# Substitutions in a minibinder against a putative quinol monooxygenase

The target is a putative quinol monooxygenase from Alphaproteobacteria.

Target sequence: MMTSDGTQVVHTAHLTCTNDSLVAFRDRLLRHATISQQNEPGCLCFRVHQDVEVKTRFFLLEIYADDAALTAHRESEHYLAFRRDTADQVADRKWWFWTAKN

Starting binder sequence: MLVLDPRERAALVERVSREFSRRVERFARRLKREARARGLNDPDTDVKIMRAVYRFGRRVGEGLIAELERRGVDPASVAEVRRQLFMLGVSLAN

Backbone model:
């Protein structure tokens, strides 16, 4: 198990896509999650969940090794491409930061 | 070294966060006004603005943290401010 010199960044998000873009958005989001985990050593977790009732709503759990790891994610070409590709597909975006207690 | 009690630390975090937000929000508004004035209303421009705001926030935050360190604020208080500004910078760029 790797011991980090910094505090892990725990970030969650709710993304709601438009009805018209559901399949395209879902597939693009899953690809983004895969790209992030494959290309970012500091991306320790990127899990995508779909709401069981509101099918356009997705829950993301992201864990980064430290602040620098999240910065690398936010400045990466694949993150910027994701934001460009989905700009007109996202109807709502909410996010939270968390402190691990164990 | 200046060792802050919990009330002093909370007050410091609030003051520095307010100044940080004021600077970053003003910068973001300026960039958005400039893009609108040029008729730039496309996803590529939106992403460029998002990235610029994020980078500006990091610079502002680094400067504010350096100021606290120069004044001898205790490391635990500086760390709490640093964490808050990092999260705010991410949020303000979204």
């Amino acid at each position: 198990m790797m011991t980090s010199d910094g505090t892990q960044v725990v970030h969650t998000a709710h993304l709601t896509c438009t009805n018209d873009s559901l399949v395209a958005f879902r597939d693009r989001l899953l690809r983004h999650a895969t790209i992030s985990q494959q290309n970012e050593p500091g991306c320790l977790c990127f899990r995508v969940h779909q709401d069981v009732e509101v099918k356009t709503r997705f829950f993301l759990l992201e864990i980064y090794a430290d602040d620098a790891a999240l910065t690398a994610h936010r400045e990466s070409e694949h993150y910027l491409a994701f934001r460009r590709d989905t700009a007109d597909q996202v109807a709502d975006r909410k996010w939270w930061f968390w402190t691990a207690k164990n | 070294m200046l060792v802050l009690d919990p009330r002093e630390r909370a007050a410091l975090v609030e003051r520095v966060s307010r100044e940080f937000s004021r600077r970053v929000e003003r910068f973001a508004r300026r960039l958005k006004r400039e893009a609108r004035a040029r008729g730039l209303n496309d996803p590529d421009t939106d992403v460029k603005i998002m990235r610029a705001v994020y980078r500006f926030g990091r610079r502002v935050g680094e400067g504010l943290i350096a100021e606290l360190e120069r004044r001898g604020v205790d490391p635990a208080s500086v760390a709490e401010v640093r964490r808050q500004l990092f999260m705010l910078g991410v949020s303000l760029a979204n």

All structures and changes in binding described here are computational predictions, unconfirmed by experiment.

## 1. Phe86Ile

Once Phe86Ile is introduced into the starting design, the binder is predicted to bind more tightly. In helix 3, Phe86 lies against target Asp67 and Leu70, whereas isoleucine reaches only Asp67. Elsewhere, binder Arg51 gains a salt bridge to target Glu77, and binder Val90 meets target Arg74. The smaller side chain may let the helix settle better. This mutant becomes the baseline.

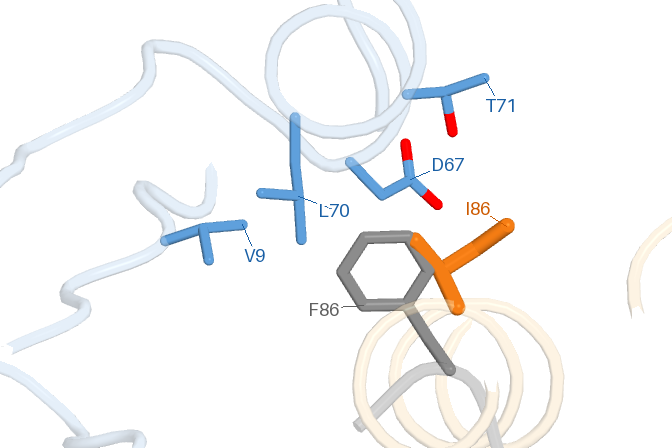
Phe86Ile, with the old side chain in gray, the new one in orange, and target Val9, Asp67, Leu70 and Thr71 in blue. Here and below, any dashes link polar atoms that lie close in one sampled model; the text follows the consensus of the predictions, so the two can differ.

## 2. Ser91Leu

Engineered into the baseline, Ser91Leu loosens predicted binding. Ser91, in helix 3, hydrogen-bonds to target Trp95. Leucine still touches the tryptophan but cannot form that bond, and binder Met50 loses contact with target Tyr79. The site probably suits a small polar group, and serine stays.

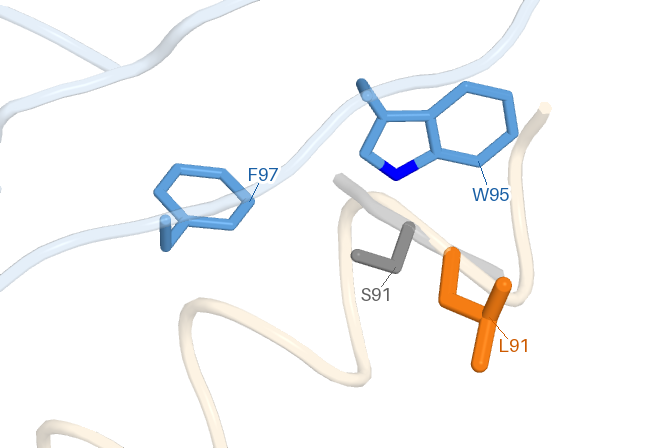
Ser91Leu beside target Trp95 and Phe97.

## 3. Met50Tyr

If the binder undergoes Met50Tyr, its complex with the target is expected to form more readily. Met50, in helix 2, rests against target Tyr79 and Arg83. Tyrosine keeps these contacts, adds target Leu80 and hydrogen-bonds to the backbone of target Arg74, suggesting a better fit. Among the accompanying changes, binder Asp46 gains a salt bridge to target Arg83, while binder Tyr54 loses its hydrogen bond to target Thr71. The substitution is carried forward.

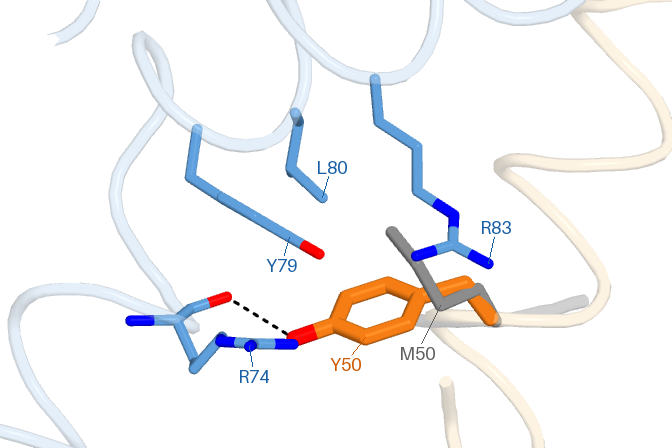
Met50Tyr among target Arg74, Tyr79, Leu80 and Arg83.

## 4. Val90Arg

With Val90Arg in place, the binder is predicted to bind far more loosely. Val90, in helix 3, nestles against target Leu70, Arg74 and Phe97. The mutant cannot be placed reliably on the target, plausibly because a long cation is ill suited to a largely nonpolar site beside another arginine. Valine is retained.

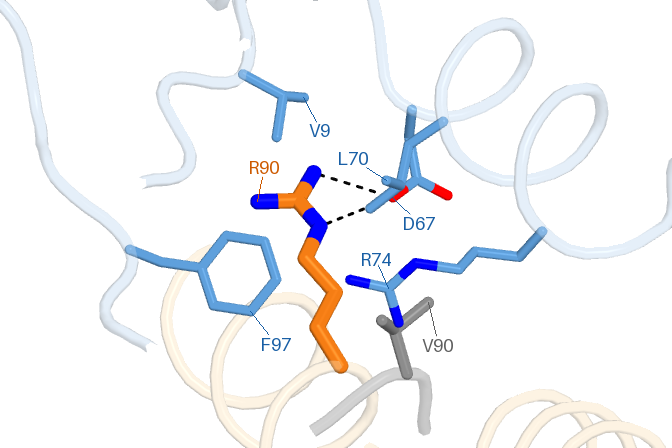
Val90Arg with target Val9, Asp67, Leu70, Arg74 and Phe97.

## 5. Tyr50Arg

Introduced into the baseline, Tyr50Arg greatly weakens computed binding. The ring's contacts and its hydrogen bond disappear, and the new positive charge sits close to target Arg83, which also loses its salt bridge with binder Asp46. Repulsion probably compounds the loss of nonpolar contact. The baseline is unchanged.

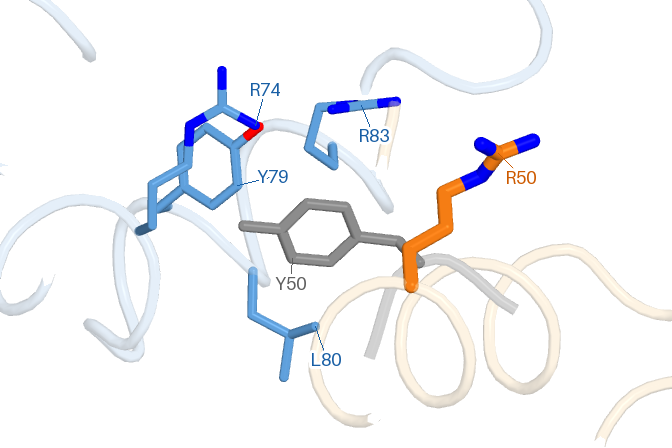
Tyr50Arg near target Arg74, Tyr79, Leu80 and Arg83.

## 6. Ser91Asn

If the binder acquires Ser91Asn, the complex is predicted to form less readily. Asparagine preserves the hydrogen bond to target Trp95 and lies against both that residue and target Phe97, so the contacts alone do not explain the decline. Since leucine also fares worse, the small size of serine may be what matters. Ser91 is kept.

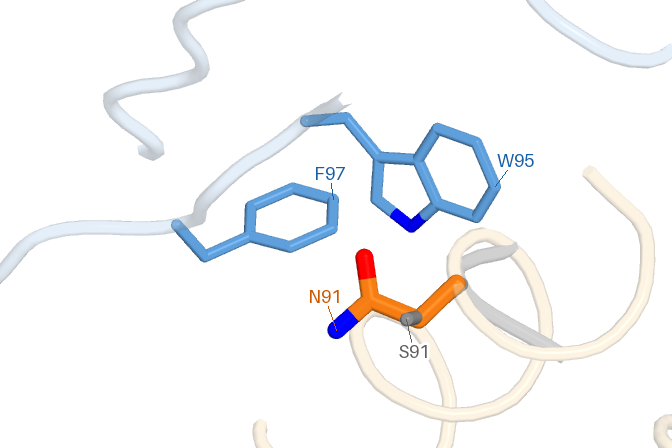
Ser91Asn next to target Trp95 and Phe97.

## 7. Arg82Lys

Once Arg82Lys is made, the binder is expected to bind about as before. Either cation at this helix 3 position only grazes target Asp67. The neighboring binder Arg83 loses its hydrogen bonds to the backbone of target Thr7 and Gln8 without evident cost, which suggests that they contribute little. The substitution is not carried forward.

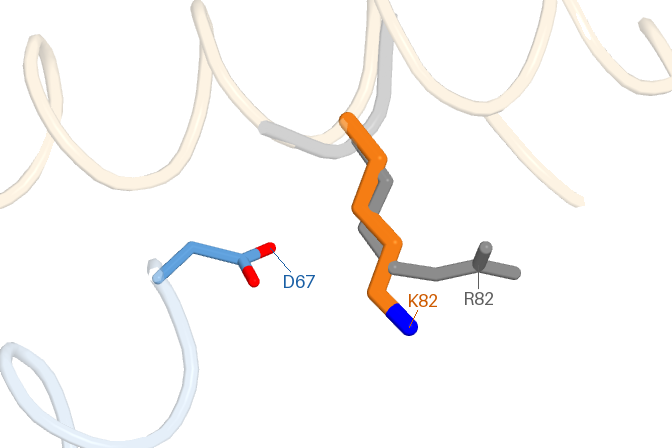
Arg82Lys and target Asp67.

## 8. Asn94Phe

Built into the baseline, Asn94Phe sharply loosens predicted binding. Asn94, the binder's last residue, hydrogen-bonds to target Arg74 and touches target Trp95. Phenylalanine contacts target Leu15, Arg74, Arg93 and Trp95 but forfeits the side-chain hydrogen bond, and binder Tyr54 parts from target Arg74. Broader contact apparently cannot replace a compact polar partner among these arginines. Asparagine remains.

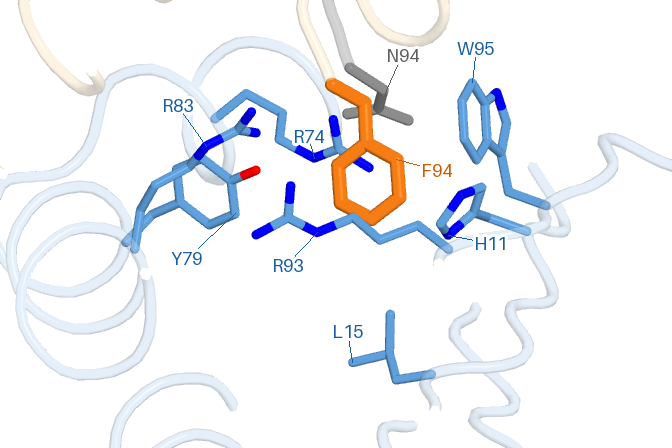
Asn94Phe with surrounding target residues, including Leu15, Arg74, Arg83, Arg93 and Trp95.

## 9. Val47Ala

If the binder undergoes Val47Ala, the modelled complex forms less readily. Val47, in helix 2, leans on target Arg83 and Arg84, whereas alanine meets target Leu80 and Arg84. Binder Asp46 also loses its salt bridge, and binder Tyr50 its contact with Leu80. The branched valine may fill space that helps seat its neighbors, and it is retained.

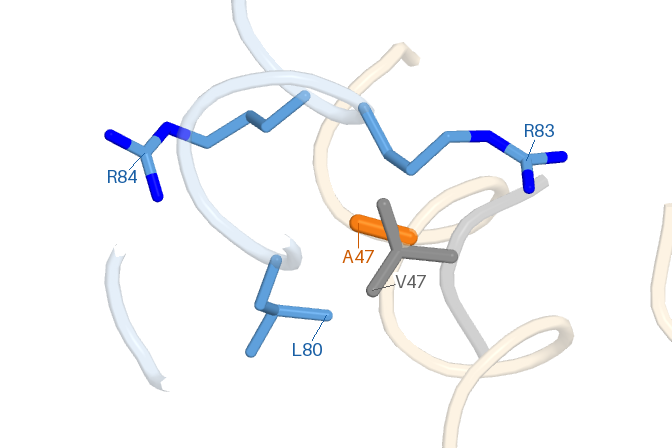
Val47Ala facing target Leu80, Arg83 and Arg84.

## 10. Ile86Tyr

Once it carries Ile86Tyr, the binder is predicted to hold the target far more loosely. Both side chains touch target Asp67, and the modest contact changes elsewhere do not account for so large a loss. Isoleucine also outperforms phenylalanine here, so an aromatic ring is probably too bulky. Ile86 stays.

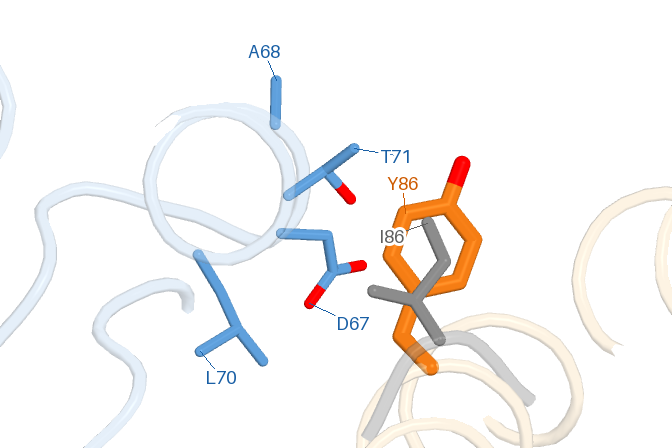
Ile86Tyr beside target Asp67, Ala68, Leu70 and Thr71.

## 11. Tyr50Gln

Engineered into the baseline, Tyr50Gln greatly reduces predicted affinity. Glutamine hydrogen-bonds to target Arg83 but gives up the ring's fit against target Tyr79, Leu80 and Arg83, along with the bond to the target backbone. The binder shifts, and its Asp46 loses the salt bridge. A polar contact seems a poor exchange for hydrophobic bulk, and the mutant is set aside.

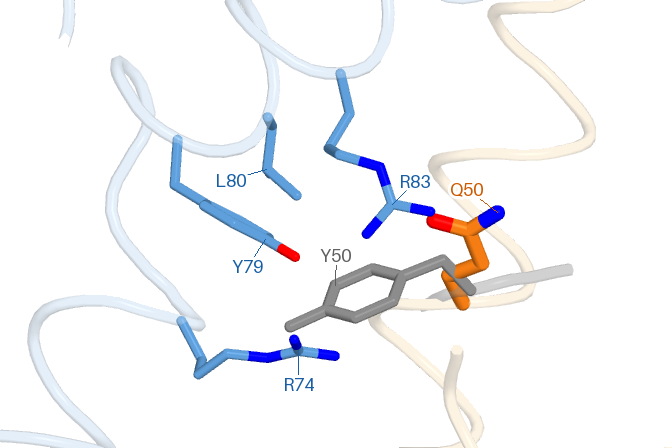
Tyr50Gln among target Arg74, Tyr79, Leu80 and Arg83.

## 12. Tyr50Asp

If the binder takes on Tyr50Asp, the complex is expected to form far less readily. No dependable binding geometry emerges, although target Arg74 and Arg83 offer opposite charge nearby. Aspartate is presumably too short, and too costly to strip of water, to take over the ring's site. Tyrosine is kept.

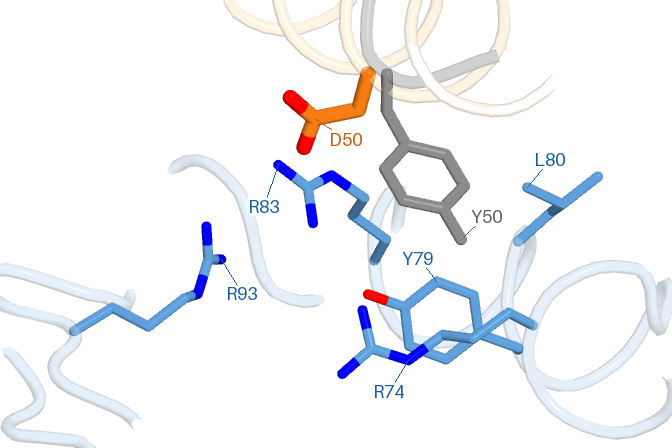
The Tyr50Asp mutant laid onto the baseline's pose, with target Arg74, Tyr79, Leu80, Arg83 and Arg93.

## 13. Arg83Asn/Asn94Ile

With Arg83Asn/Asn94Ile in place, the binder is predicted to bind much more loosely. In the baseline, binder Arg83 in helix 3 hydrogen-bonds to the backbone of target Thr7 and Gln8, and binder Asn94 to target Arg74. The mutant's position on the target is uncertain. Losing the polar side chain at 94 is a plausible cause, given Asn94Phe, but the effects of the two substitutions cannot be separated. Neither is kept.

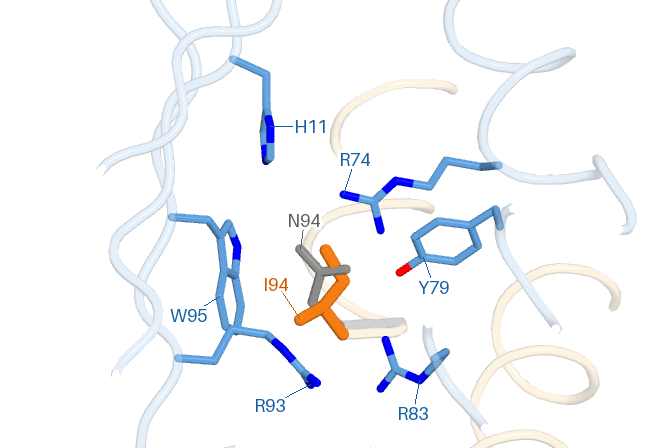
Asn94Ile in the mutant laid onto the baseline's pose, near target His11, Arg74, Tyr79, Arg83, Arg93 and Trp95.

## 14. Pro43Gln

Introduced into the baseline, Pro43Gln severely weakens computed binding. Pro43, early in helix 2, sits against target Arg84, Ala87 and Asp88. The mutant docks differently, with glutamine contacting and hydrogen-bonding to target Lys94 and Trp95 instead. The rigid proline may help shape this end of the helix for the original site, and it is retained.

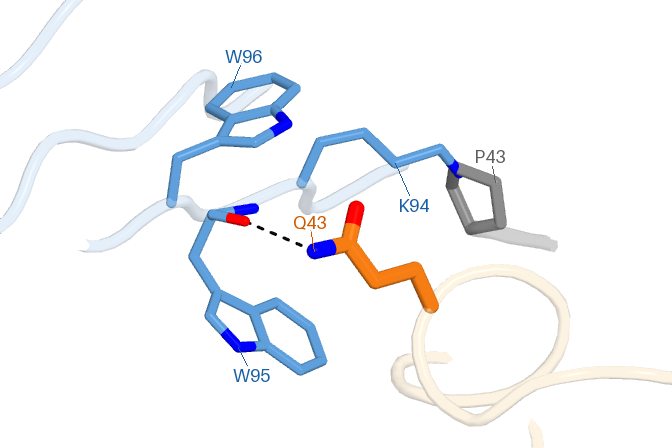
Pro43Gln with the old binder laid onto the new pose, beside target Lys94, Trp95 and Trp96.

## 15. Asp46Arg/Tyr54Phe

If the binder undergoes Asp46Arg/Tyr54Phe, the complex is predicted to form more readily. Both positions lie in helix 2. Where Asp46 pairs with target Arg83, arginine forms a salt bridge to target Asp88, touches target Ala87 and hydrogen-bonds to its backbone. Phe54 gives up tyrosine's hydrogen bond to target Glu75 but stays against target Arg74 and Glu75 and adds Thr71. Binder Ile86 also reaches target Leu70, and binder Asn94 gains a side-chain hydrogen bond to target Arg83. Either substitution or both could supply the gain, and both enter the baseline.

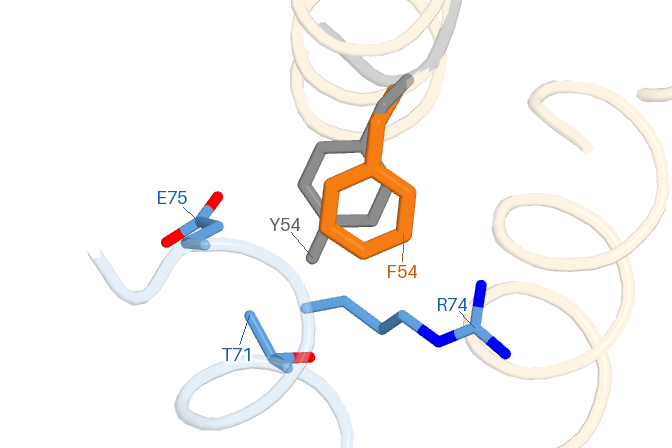
Tyr54Phe alongside target Thr71, Arg74 and Glu75.

## 16. Tyr50Leu

Once Tyr50Leu is made, the binder is expected to bind about as tightly as the baseline. Leucine keeps only the contact with target Arg83, while binder Arg51 picks up target Leu80. Tyrosine's hydrogen bond to the target backbone thus appears dispensable in this background. Set against arginine, glutamine and aspartate, leucine suggests that a well-fitting hydrophobic group is the main need. The baseline keeps Tyr50.

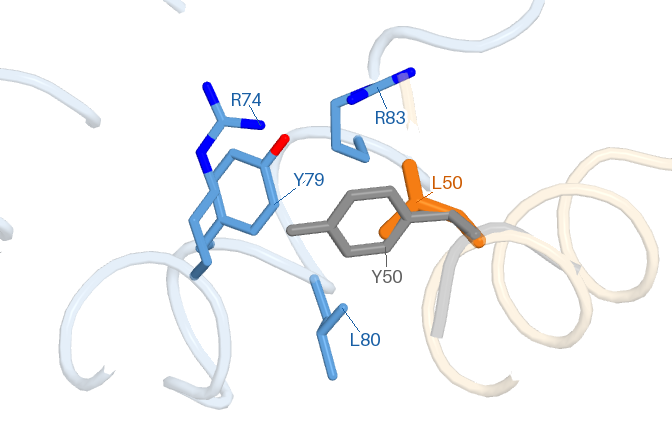
Tyr50Leu with target Arg74, Tyr79, Leu80 and Arg83.

## 17. Tyr50Trp/Phe54Ile

Built into the baseline, Tyr50Trp/Phe54Ile greatly loosens predicted binding. Tryptophan covers target Arg74, Tyr79, Leu80 and Arg83 without tyrosine's hydrogen bond. Ile54 loses target Thr71 and Arg74 and merely brushes Glu75, and binder Ile86 withdraws from target Leu70. Lost coverage at 54, crowding at 50 or both may be responsible. Neither substitution is carried forward.

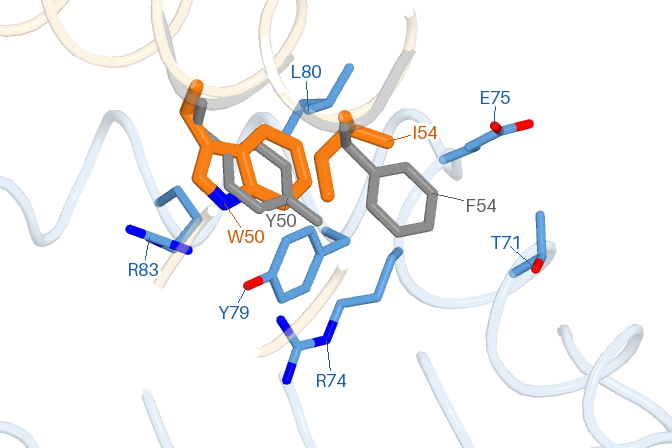
Tyr50Trp/Phe54Ile with target Thr71, Arg74, Glu75, Tyr79, Leu80 and Arg83.

## 18. Val47His/Arg83Phe

If the binder acquires Val47His/Arg83Phe, the complex is expected to form far less readily. No trustworthy arrangement of the mutant complex is found. Histidine may fit poorly where valine meets target Leu80, Arg83 and Arg84, and phenylalanine cannot reproduce the hydrogen bonds from binder Arg83 to target Thr7 and Gln8. The share of each is unknown, and the baseline stands.

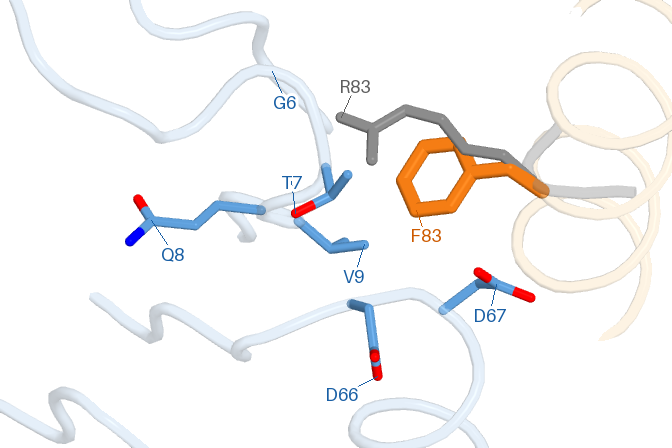
Arg83Phe in the mutant laid onto the baseline's pose, near target Gly6 to Val9, Asp66 and Asp67.

## 19. Asp44Asn/Arg46Pro

Once it carries Asp44Asn/Arg46Pro, the binder is predicted to bind more loosely. In helix 2, Asn44 touches target Arg84 but lacks aspartate's salt bridge to it. Pro46 makes no lasting contact in place of arginine's hold on target Ala87 and Asp88, and binder Pro43 also leaves Ala87. Lost charge pairing probably contributes, and proline may disturb the helix, though neither substitution is tested alone. Both are discarded.

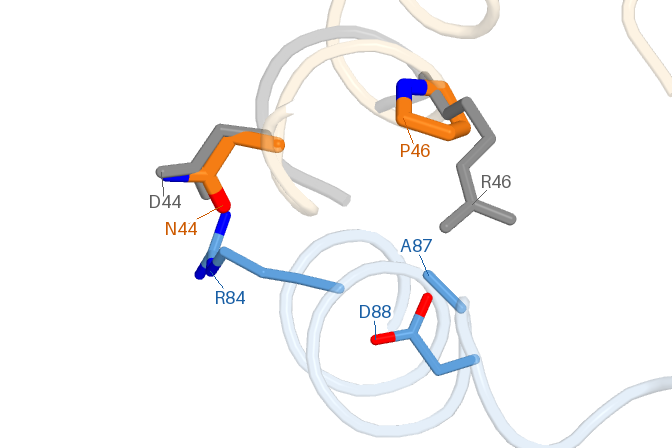
Asp44Asn/Arg46Pro opposite target Arg84, Ala87 and Asp88.

## Final design and the target's preferences

The best design is the mutant from section 15, which carries Asp46Arg/Met50Tyr/Tyr54Phe/Phe86Ile relative to the start. It is predicted to bind far better than the starting design, and its interface is modelled with confidence.

Final binder sequence: MLVLDPRERAALVERVSREFSRRVERFARRLKREARARGLNDPDTRVKIYRAVFRFGRRVGEGLIAELERRGVDPASVAEVRRQLIMLGVSLAN

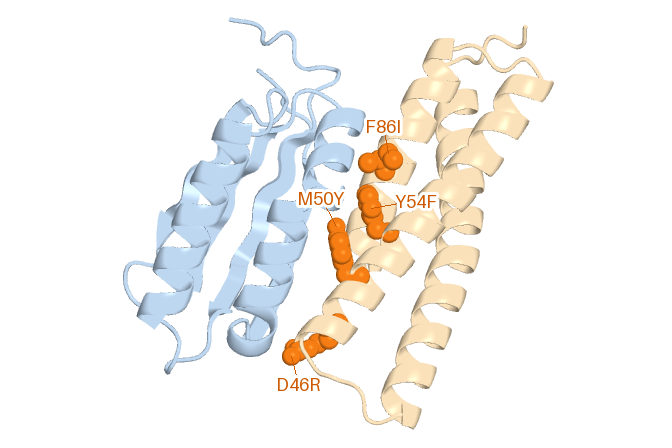
The final complex, with the target in pale blue, the binder in pale orange and side chains that differ from the start as orange spheres.

Along binder helix 2, the predictions favor hydrophobic side chains flanked by complementary charges. Pro43 meets target Ala87, and Val47 lies against target Leu80, Arg83 and Arg84. Tyrosine or leucine at 50 rests on target Arg83, and an aromatic ring at 54 covers target Thr71, Arg74 and Glu75. Around them, binder Asp44, Arg46 and Arg58 pair with target Arg84, Asp88 and Glu75, respectively, although no mutant isolates the value of these salt bridges.

Along helix 3 and the binder's tail, the predictions favor compact residues. Binder Ile86 and Val90, together with the untested Met87, supply nonpolar surface for target Val9, Leu70 and Phe97. A small serine at 91 hydrogen-bonds to target Trp95, and a polar asparagine at 94 to target Arg74 and Arg83.

The predictions disfavor charged or amide side chains at binder position 50, aromatic rings at 86, arginine at 90, larger residues at 91 and phenylalanine at 94, as well as alanine at 47 and glutamine at 43. Added contacts do not in themselves improve predicted binding, which appears to depend more on matching each site in size and polarity.